Shaping a nanobody against a DUF3850 protein from Clostridium

The surface that this nanobody covers on its target, a DUF3850 domain-containing protein from Clostridium, is built from strands, a stretch of helix and a neighbouring loop. Positively charged side chains lie there among leucines, tyrosines and a few acidic residues. All structures and outcomes described here are computed rather than measured, and real binding may differ.

Target sequence: MKKHELKLLIKYFKDVEQGRKTFELRKNDRDFQVGDTLILKEYHPGDTDYKDGIYIPAHYTNNETVKKIVYILQGGQCGLEEGYVILGIQ

Starting binder sequence: QVQLVESGGGLVQPRGSLRLSCAASGFILRFDYVSWYRQAPGKEREMVSTIDIFTGKKNYSDSVKGRFTISRDNAKNTVYLHMNSLKPEDTAVYYCNAVTESDDPWGQGTQVTVSS

Structure prediction before any mutation:
Amino acid sequence: MKKHELKLLIKYFKDVEQGRKTFELRKNDRDFQVGDTLILKEYHPGDTDYKDGIYIPAHYTNNETVKKIVYILQGGQCGLEEGYVILGIQ
Amino acid sequence: QVQLVESGGGLVQPRGSLRLSCAASGFILRFDYVSWYRQAPGKEREMVSTIDIFTGKKNYSDSVKGRFTISRDNAKNTVYLHMNSLKPEDTAVYYCNAVTESDDPWGQGTQVTVSS
């Protein structure tokens, strides 16, 4: 079983961690397989809250959540572009 | 693969206006954020404006607030930067960047030159 470290945008982190968001739409740029582990690392994209001439540059927050791939929907039809996948996660 | 292509740059006089376009080769609603950055010679790249593609929330650097407006046209898969009251300090290469969960593509840049 492989482990994949992936960026997870801060706006989605709690919903994924708490099991409300049970899927991940990703570029199929690594060999995802059912049973693989996702280490989802919280990422602040920066520049989304610019105040008083001060902004927070993009960075990882050091929070992470671990999920398992339980399903894979391959792209290439039905509005999902070729080269992308939807990963069902638990 | 997704590409971002900027256009609309050029030479303009002070207090002039330009509209920059950032056209996505694919579906723009696949991005979480689209941002404009700029880089003047010998300076670091700096944020100009950002839009959350889903909520429409906009953000601007203090140096452009009140003068520049970011907008989107989902039907054309394009994000715009409307630049008004241009100043010589706005002279830079302007880049469009998108943020997704998978990758963060950049455009090639478009030159904006504000003459004195």
């Amino acid at each position: 079983m492989k482990k994949h470290e992936l960026k997870l945008l801060i706006k989605y982190f709690k919903d994924v961690e708490q099991g409300r968001k049970t899927f991940e739409l990703r570029k199929n740029d690594r060999d995802f397989q059912v049973g693989d582990t996702l280490i989802l690392k919280e990422y602040h994209p920066g520049d989304t809250d610019y105040k008083d001439g001060i902004y927070i540059p993009a960075h990882y927050t050091n929070n992470e959540t671990v999920k398992k791939i339980v399903y894979i929907l391959q792209g290439g039809q039905c509005g999902l572009e070729e080269g992308y996948v939807i990963l069902g996660i638990q | 693969q997704v590409q971002l292509v900027e256009s609309g740059g050029g030479l303009v006089q002070p207090r002039g206006s330009l509209r920059l376009s950032c056209a996505a080769s694919g579906f723009i609603l696949r991005f979480d954020y689209v941002s404009w950055y700029r880089q003047a010679p010998g300076k670091e790249r700096e944020m100009v404006s950002t839009i959350d593609i889903f909520t429409g929330k906009k953000n601007y650097s203090d140096s452009v607030k009140g003068r520049f407006t970011i907008s989107r046209d989902n039907a054309k898969n394009t994000v715009y930067l409307h630049m008004n009251s241009l100043k010589p300090e706005d002279t830079a290469v302007y880049y469009c960047n998108a943020v997704t969960e998978s990758d963060d593509p950049w455009g090639q840049g478009t030159q904006v030159t504000v003459s004195s």

Residues are numbered sequentially along each chain, without an antibody numbering scheme. Every substitution is made in the binder, and each round is compared with the template, the best design so far.

Round 1 makes p.Asp104Leu in CDR3, where the aspartate forms a salt bridge with target Lys7. Predicted binding moves sharply downward. The variant cannot be placed reliably on the target, perhaps because a hydrophobic leucine is a poor neighbour for the charged lysine.

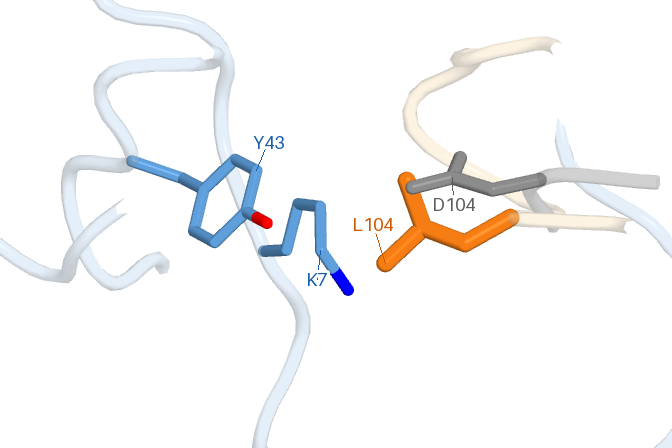
The p.Asp104Leu site, with the old side chain in gray, the new one in orange, and target Lys7 and Tyr43 in blue. Dashes in these pictures mark polar contacts in a single prediction; only those that persist from model to model count as bonds in the text.

Round 2 combines p.Phe54Arg, p.Asn59His and p.Glu101Lys. The first two positions, in CDR2, only graze the target. Glu101 in CDR3 lies against target Leu8, Leu9, Tyr12 and Arg26, with hydrogen bonds to Leu9 and Arg26, a salt bridge to Arg26, and the like charge of Glu24 nearby. Modelled binding trails far behind that of the template. No dependable complex emerges. Repulsion between the new lysine and target Arg26 is plausible, although the three effects cannot be separated.

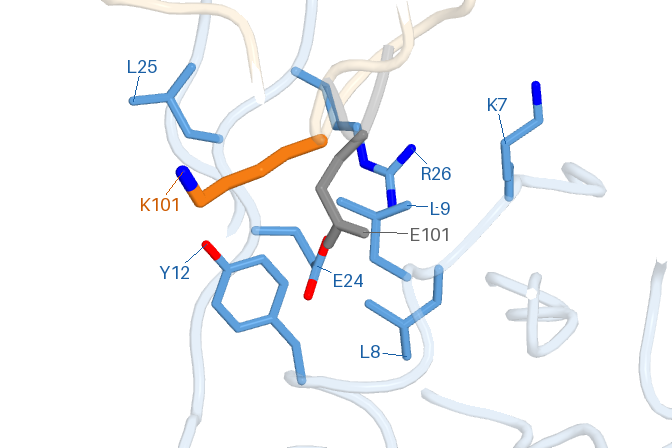
The p.Glu101Lys site beside target Leu9, Glu24 and Arg26.

Round 3 makes p.Tyr33Asn in CDR1, replacing a ring that rests against target Lys11 and Pro45. Predicted affinity is much lower, and the binder's position becomes uncertain. The small amide probably cannot replace the broad face that tyrosine offers to the proline and the lysine's carbon chain.

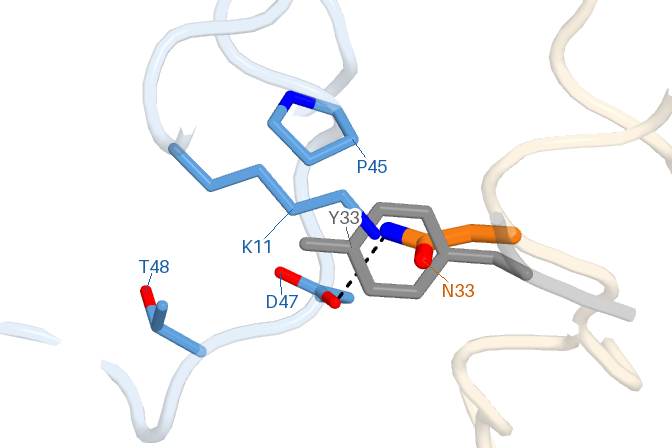
The p.Tyr33Asn site beside target Lys11 and Pro45.

Round 4 makes p.Phe54Ile, where the phenylalanine brushes target Lys11 and Tyr12. Were the binder to take this on, the expected result would be little change in binding, so the template stays. Isoleucine just reaches target Lys11, suggesting that the ring contributes little.

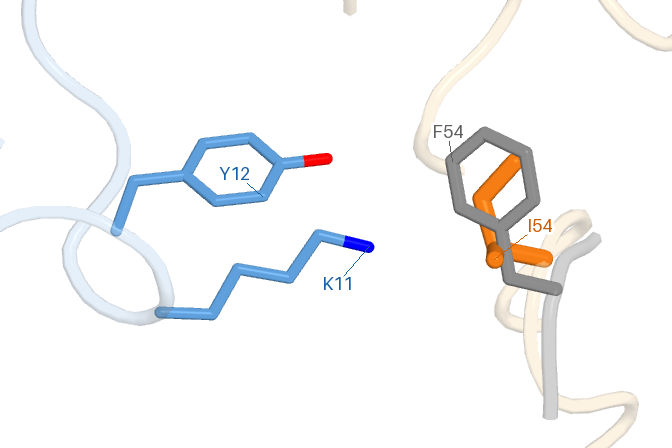
The p.Phe54Ile site beside target Lys11 and Tyr12.

Round 5 combines p.Asp32Glu, p.Val99Thr and p.Glu101Ala. Asp32 in CDR1 touches target Leu9, hydrogen-bonds to Tyr12 and pairs with Lys11. In CDR3, Val99 skims target Leu9 and Pro45, while Glu101 bonds to target Leu9 and Arg26. The computed verdict on binding is greatly worsened. No reliable arrangement is found. Lengthening one closely fitted acid or truncating the other could each be responsible.

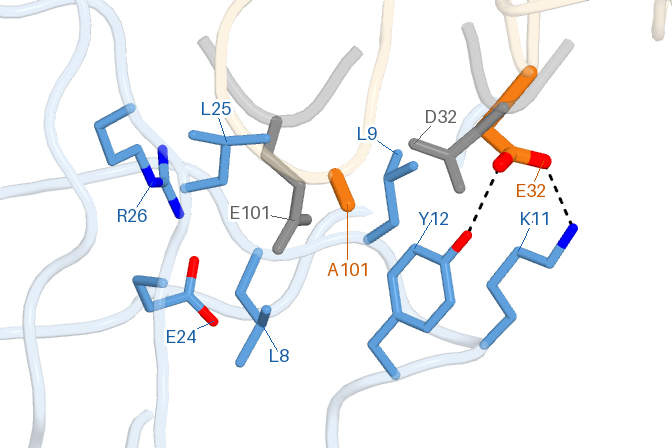
The p.Glu101Ala and p.Asp32Glu sites beside target Leu9, Lys11, Tyr12 and Arg26.

Round 6 pairs p.Asp32Phe with p.Glu101Leu, replacing acidic partners of target Lys11 and Arg26. Given both, the binder is predicted to bind far worse. Its contacts cannot be read with confidence, but neither hydrophobic side chain can supply the former polar bonds, which may explain the loss.

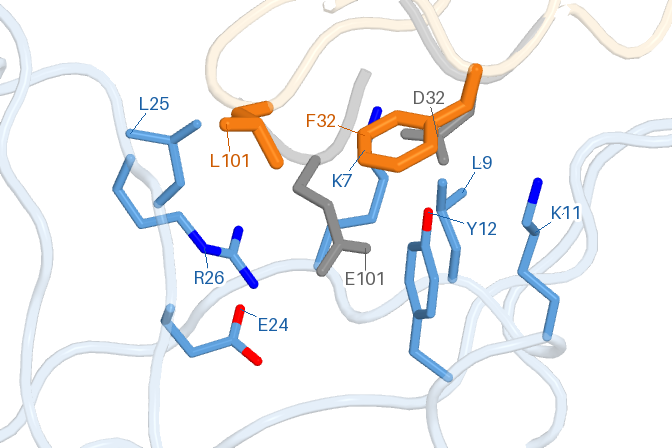
The p.Glu101Leu and p.Asp32Phe variant laid onto the earlier design's pose, with target Lys11, Tyr12 and Arg26.

Round 7 makes p.Arg30Ser in CDR1, where the arginine forms a salt bridge with target Glu81 and a hydrogen bond with Tyr84. Predicted binding shows no clear shift, and the starting design remains the template. Serine only brushes target Tyr84, so the arginine's bonds appear dispensable.

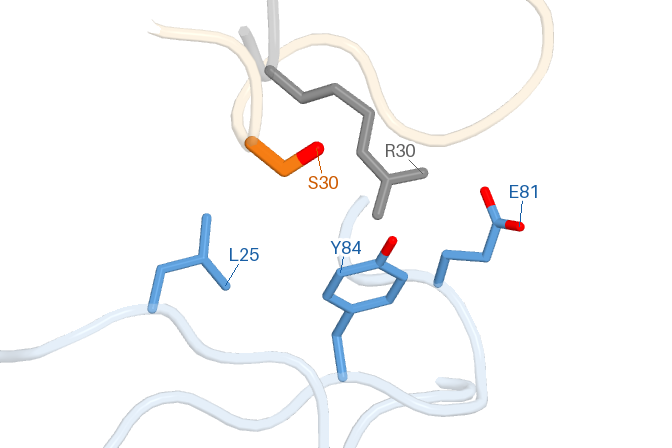
The p.Arg30Ser site beside target Leu25, Glu81 and Tyr84.

Round 8 combines p.Arg30Ile, p.Glu101Asn and p.Ser102Trp. Arg30 and Glu101 have the contacts already described, and Ser102 in CDR3 touches target Lys27 and hydrogen-bonds to its backbone. Modelled binding surpasses that of the template, and all three substitutions are carried forward.

Ile30 makes no lasting contact. Asn101 keeps the glutamate's packing and hydrogen bonds, giving up the salt bridge but also the like charge near target Glu24. Trp102 spreads across target Leu25, Arg26, Lys27 and Tyr84. Elsewhere, binder Lys57 gains a salt bridge to target Asp49, and binder Asp103 loses one to target Lys27. Reduced repulsion and broader packing may both help, though neither is tested alone.

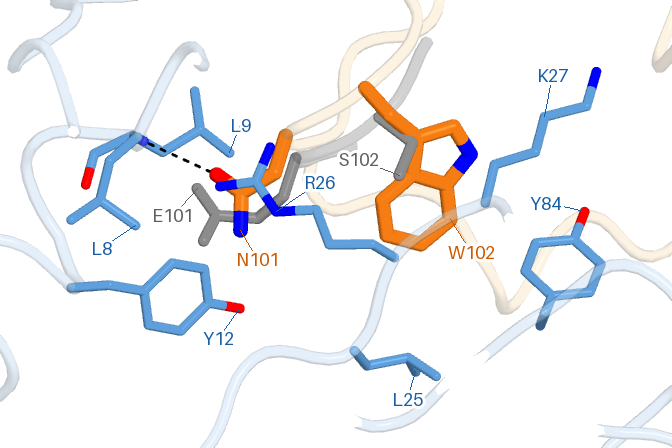
The p.Glu101Asn and p.Ser102Trp sites beside target Leu9, Arg26, Lys27 and Tyr84.

Round 9 makes p.Asp32Leu, replacing the aspartate bonded to target Lys11 and Tyr12. Predicted affinity is far lower than for the new template, and no trustworthy placement results. Leucine is roughly similar in shape, so the missing carboxylate is the likely cause.

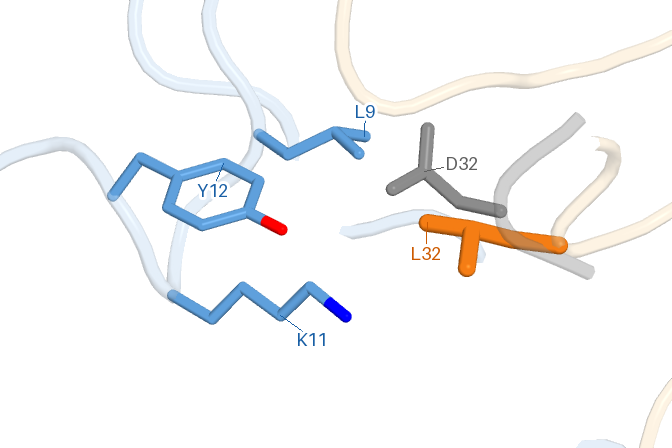
The p.Asp32Leu site beside target Leu9, Lys11 and Tyr12.

Round 10 makes p.Asn101Asp, where the asparagine bonds to target Leu9 and Arg26. Were the binder to adopt it, the predicted result would be a large loss of binding. Aspartate keeps those bonds but returns a negative charge near target Glu24, and binder Trp102 loses contact with target Leu25. Repulsion probably dominates, since aspartate lacks the compensating salt bridge that the original glutamate makes.

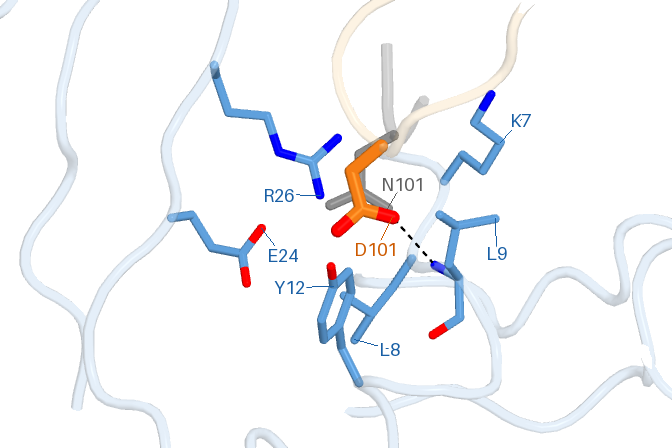
The p.Asn101Asp site beside target Leu9, Glu24 and Arg26.

Round 11 makes p.Tyr33Glu, where the ring now lies against target Lys11, Pro45 and Thr48. The modelled verdict is much weaker binding, with no well-defined complex. Although glutamate might attract the lysine, this position seems to depend on packing that a charge cannot replace.

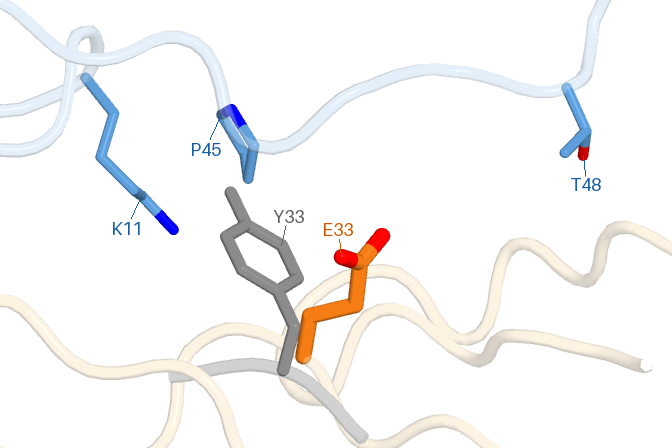
The p.Tyr33Glu site beside target Lys11, Pro45 and Thr48.

Round 12 makes p.Asp32Thr, again at the contact with target Leu9, Lys11 and Tyr12. If given threonine here, the binder is expected to bind far worse. Its placement is unresolved. A neutral hydroxyl apparently cannot stand in for a group that makes both a salt bridge and a hydrogen bond.

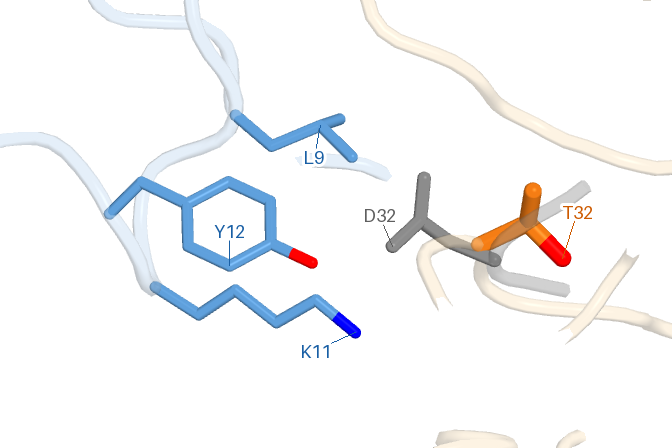
The p.Asp32Thr site beside target Leu9, Lys11 and Tyr12.

Round 13 pairs p.Asp32Glu with p.Tyr33Ala, changing two neighbours that both touch target Lys11. Predicted binding falls steeply, leaving no credible binding geometry. Keeping the negative charge is not enough here; the longer acid, the missing ring or both may be at fault.

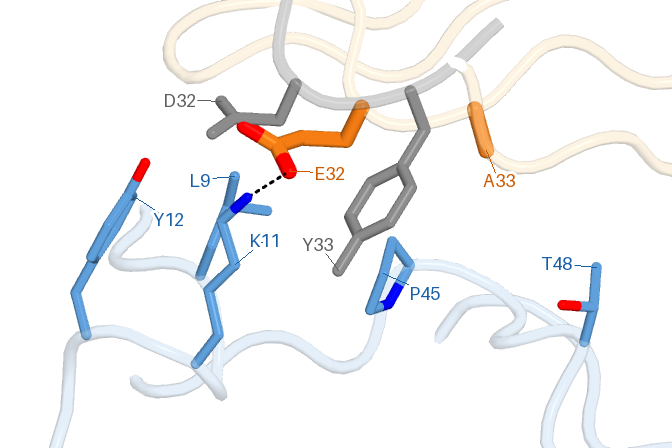
The p.Asp32Glu and p.Tyr33Ala sites beside target Lys11, Tyr12 and Pro45.

Round 14 pairs p.Phe54Leu with p.Asp104Ser. In this template Phe54 grazes target Tyr12, and Asp104 only skims target Lys7 and Tyr43. Computed binding trails that of the template. Leu54 has no stable contact, while Ser104 hydrogen-bonds to target Lys7. Binder Met47 meets target Gly46, binder Lys65 replaces Lys57 as the partner of target Asp49, and binder Asn101 parts from target Tyr12. Removing a charge near target Lys7 may matter, but these mixed changes point to no single cause.

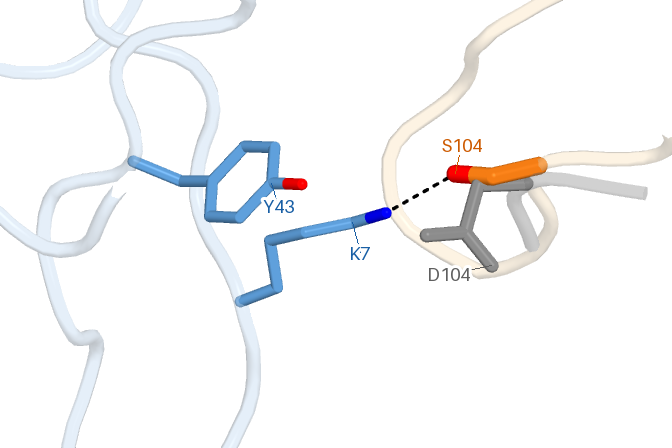
The p.Asp104Ser site beside target Lys7 and Tyr43.

Round 15 pairs p.Asn101Ser with p.Asp104Ser, replacing the asparagine nestled between target Leu9 and Arg26 and the aspartate near target Lys7. Predicted affinity is far lower, and the binder finds no convincing position. The drop exceeds that of round 14, which shares p.Asp104Ser, hinting that serine is too small for position 101.

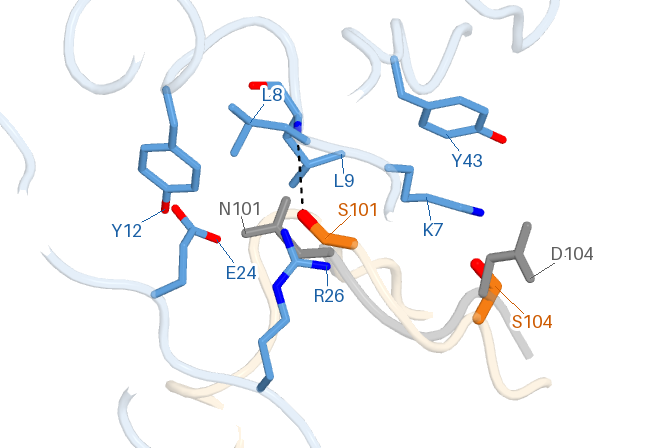
The p.Asn101Ser and p.Asp104Ser sites beside target Lys7, Leu9, Tyr12 and Arg26.

Round 16 makes p.Asn59Ser, where the asparagine now hydrogen-bonds to the backbone of target Thr48. The expected result is an improvement in binding, and the variant becomes the template. Serine only brushes target Asp47 and Thr48, but in the binder's framework Met47 settles against target Gly46 and the Tyr60 backbone bonds to target Thr48. Binder Lys57 loses its bridge to target Asp49. The smaller side chain may let the framework fit this target loop more closely.

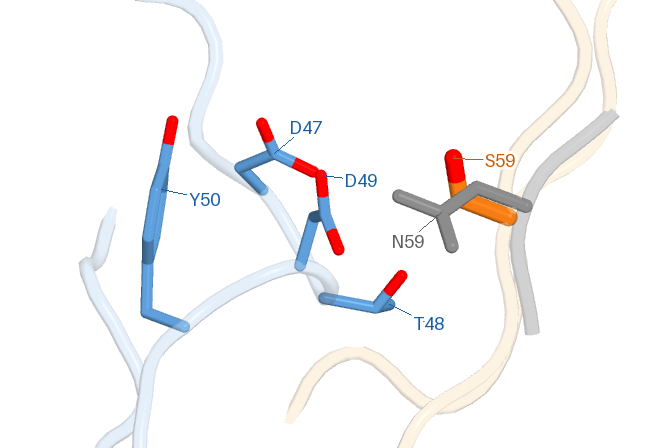
The p.Asn59Ser site beside target Asp47, Thr48, Asp49 and Tyr50.

Round 17 pairs p.Leu29Ser with p.Thr100Asn. Leu29 in CDR1 has no regular target contact, and Thr100 in CDR3 bonds through its backbone to target Lys7. The predicted verdict is improved binding, and both substitutions enter the template. Ser29 likewise lacks a steady partner, Asn100 keeps the backbone bond, and binder Asp104 loses a salt bridge to target Lys7 seen in the preceding template. These contacts do not explain the gain.

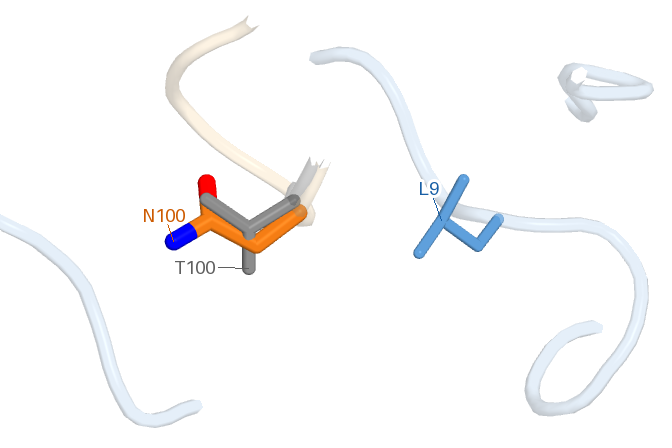
The p.Thr100Asn site beside target Leu9.

Round 18 combines p.Asp32Asn, p.Ser59Thr and p.Trp102Ala. Asp32 bonds to target Lys11 and Tyr12, Ser59 grazes target Thr48, and Trp102 covers target Arg26, Lys27 and Tyr84. Given all three, the binder is predicted to bind far worse. Asn32 keeps the hydrogen bond without the salt bridge, and Ala102 reaches only target Arg26. These losses probably outweigh the new contacts of Thr59 with target Thr48 and Asp49, and the restored bridges from binder Asp103 and Asp104 to target Lys27 and Lys7.

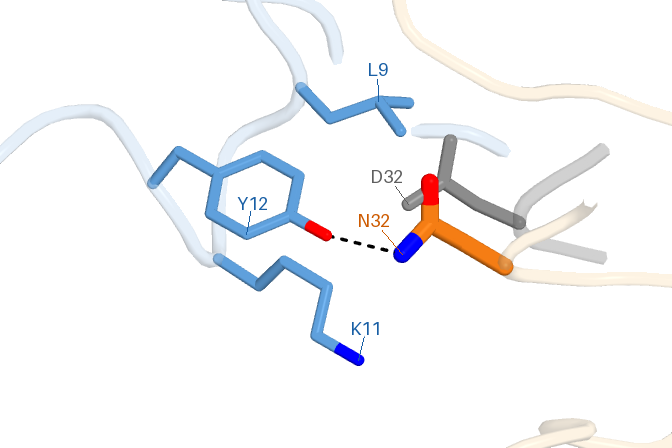
The p.Asp32Asn site beside target Leu9, Lys11 and Tyr12.

The best design is therefore that of round 17. It carries p.Leu29Ser, p.Arg30Ile, p.Asn59Ser, p.Thr100Asn, p.Glu101Asn and p.Ser102Trp, has a confidently modelled interface, and is predicted to bind far better than the starting design.

Final binder sequence: QVQLVESGGGLVQPRGSLRLSCAASGFISIFDYVSWYRQAPGKEREMVSTIDIFTGKKSYSDSVKGRFTISRDNAKNTVYLHMNSLKPEDTAVYYCNAVNNWDDPWGQGTQVTVSS

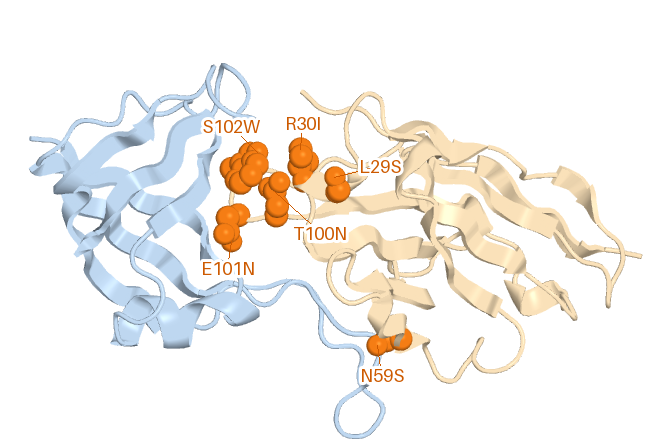
The final complex, with the target in pale blue, the binder in pale orange, and side chains that differ from the start as orange spheres.

The predictions favor a binder anchored by CDR1 and CDR3. In CDR1 they favor aspartate at 32, bonded to target Lys11 and Tyr12, and tyrosine at 33, lying against target Lys11 and Pro45, with binder Asp52 adding another bridge to that lysine. In CDR3 they favor a neutral amide at 101, which bonds to the target Leu9 backbone without repelling Glu24, and probably a large aromatic at 102, though that position never changes alone. A small serine at 59 appears to help the binder's Met47 and Tyr60 meet the target loop, while positions 30 and 54 tolerate some change. The predictions disfavor replacing the binder's Asp32 or Tyr33, placing a charge or a very small side chain at 101, and exchanging Asp104 for a hydrophobic residue.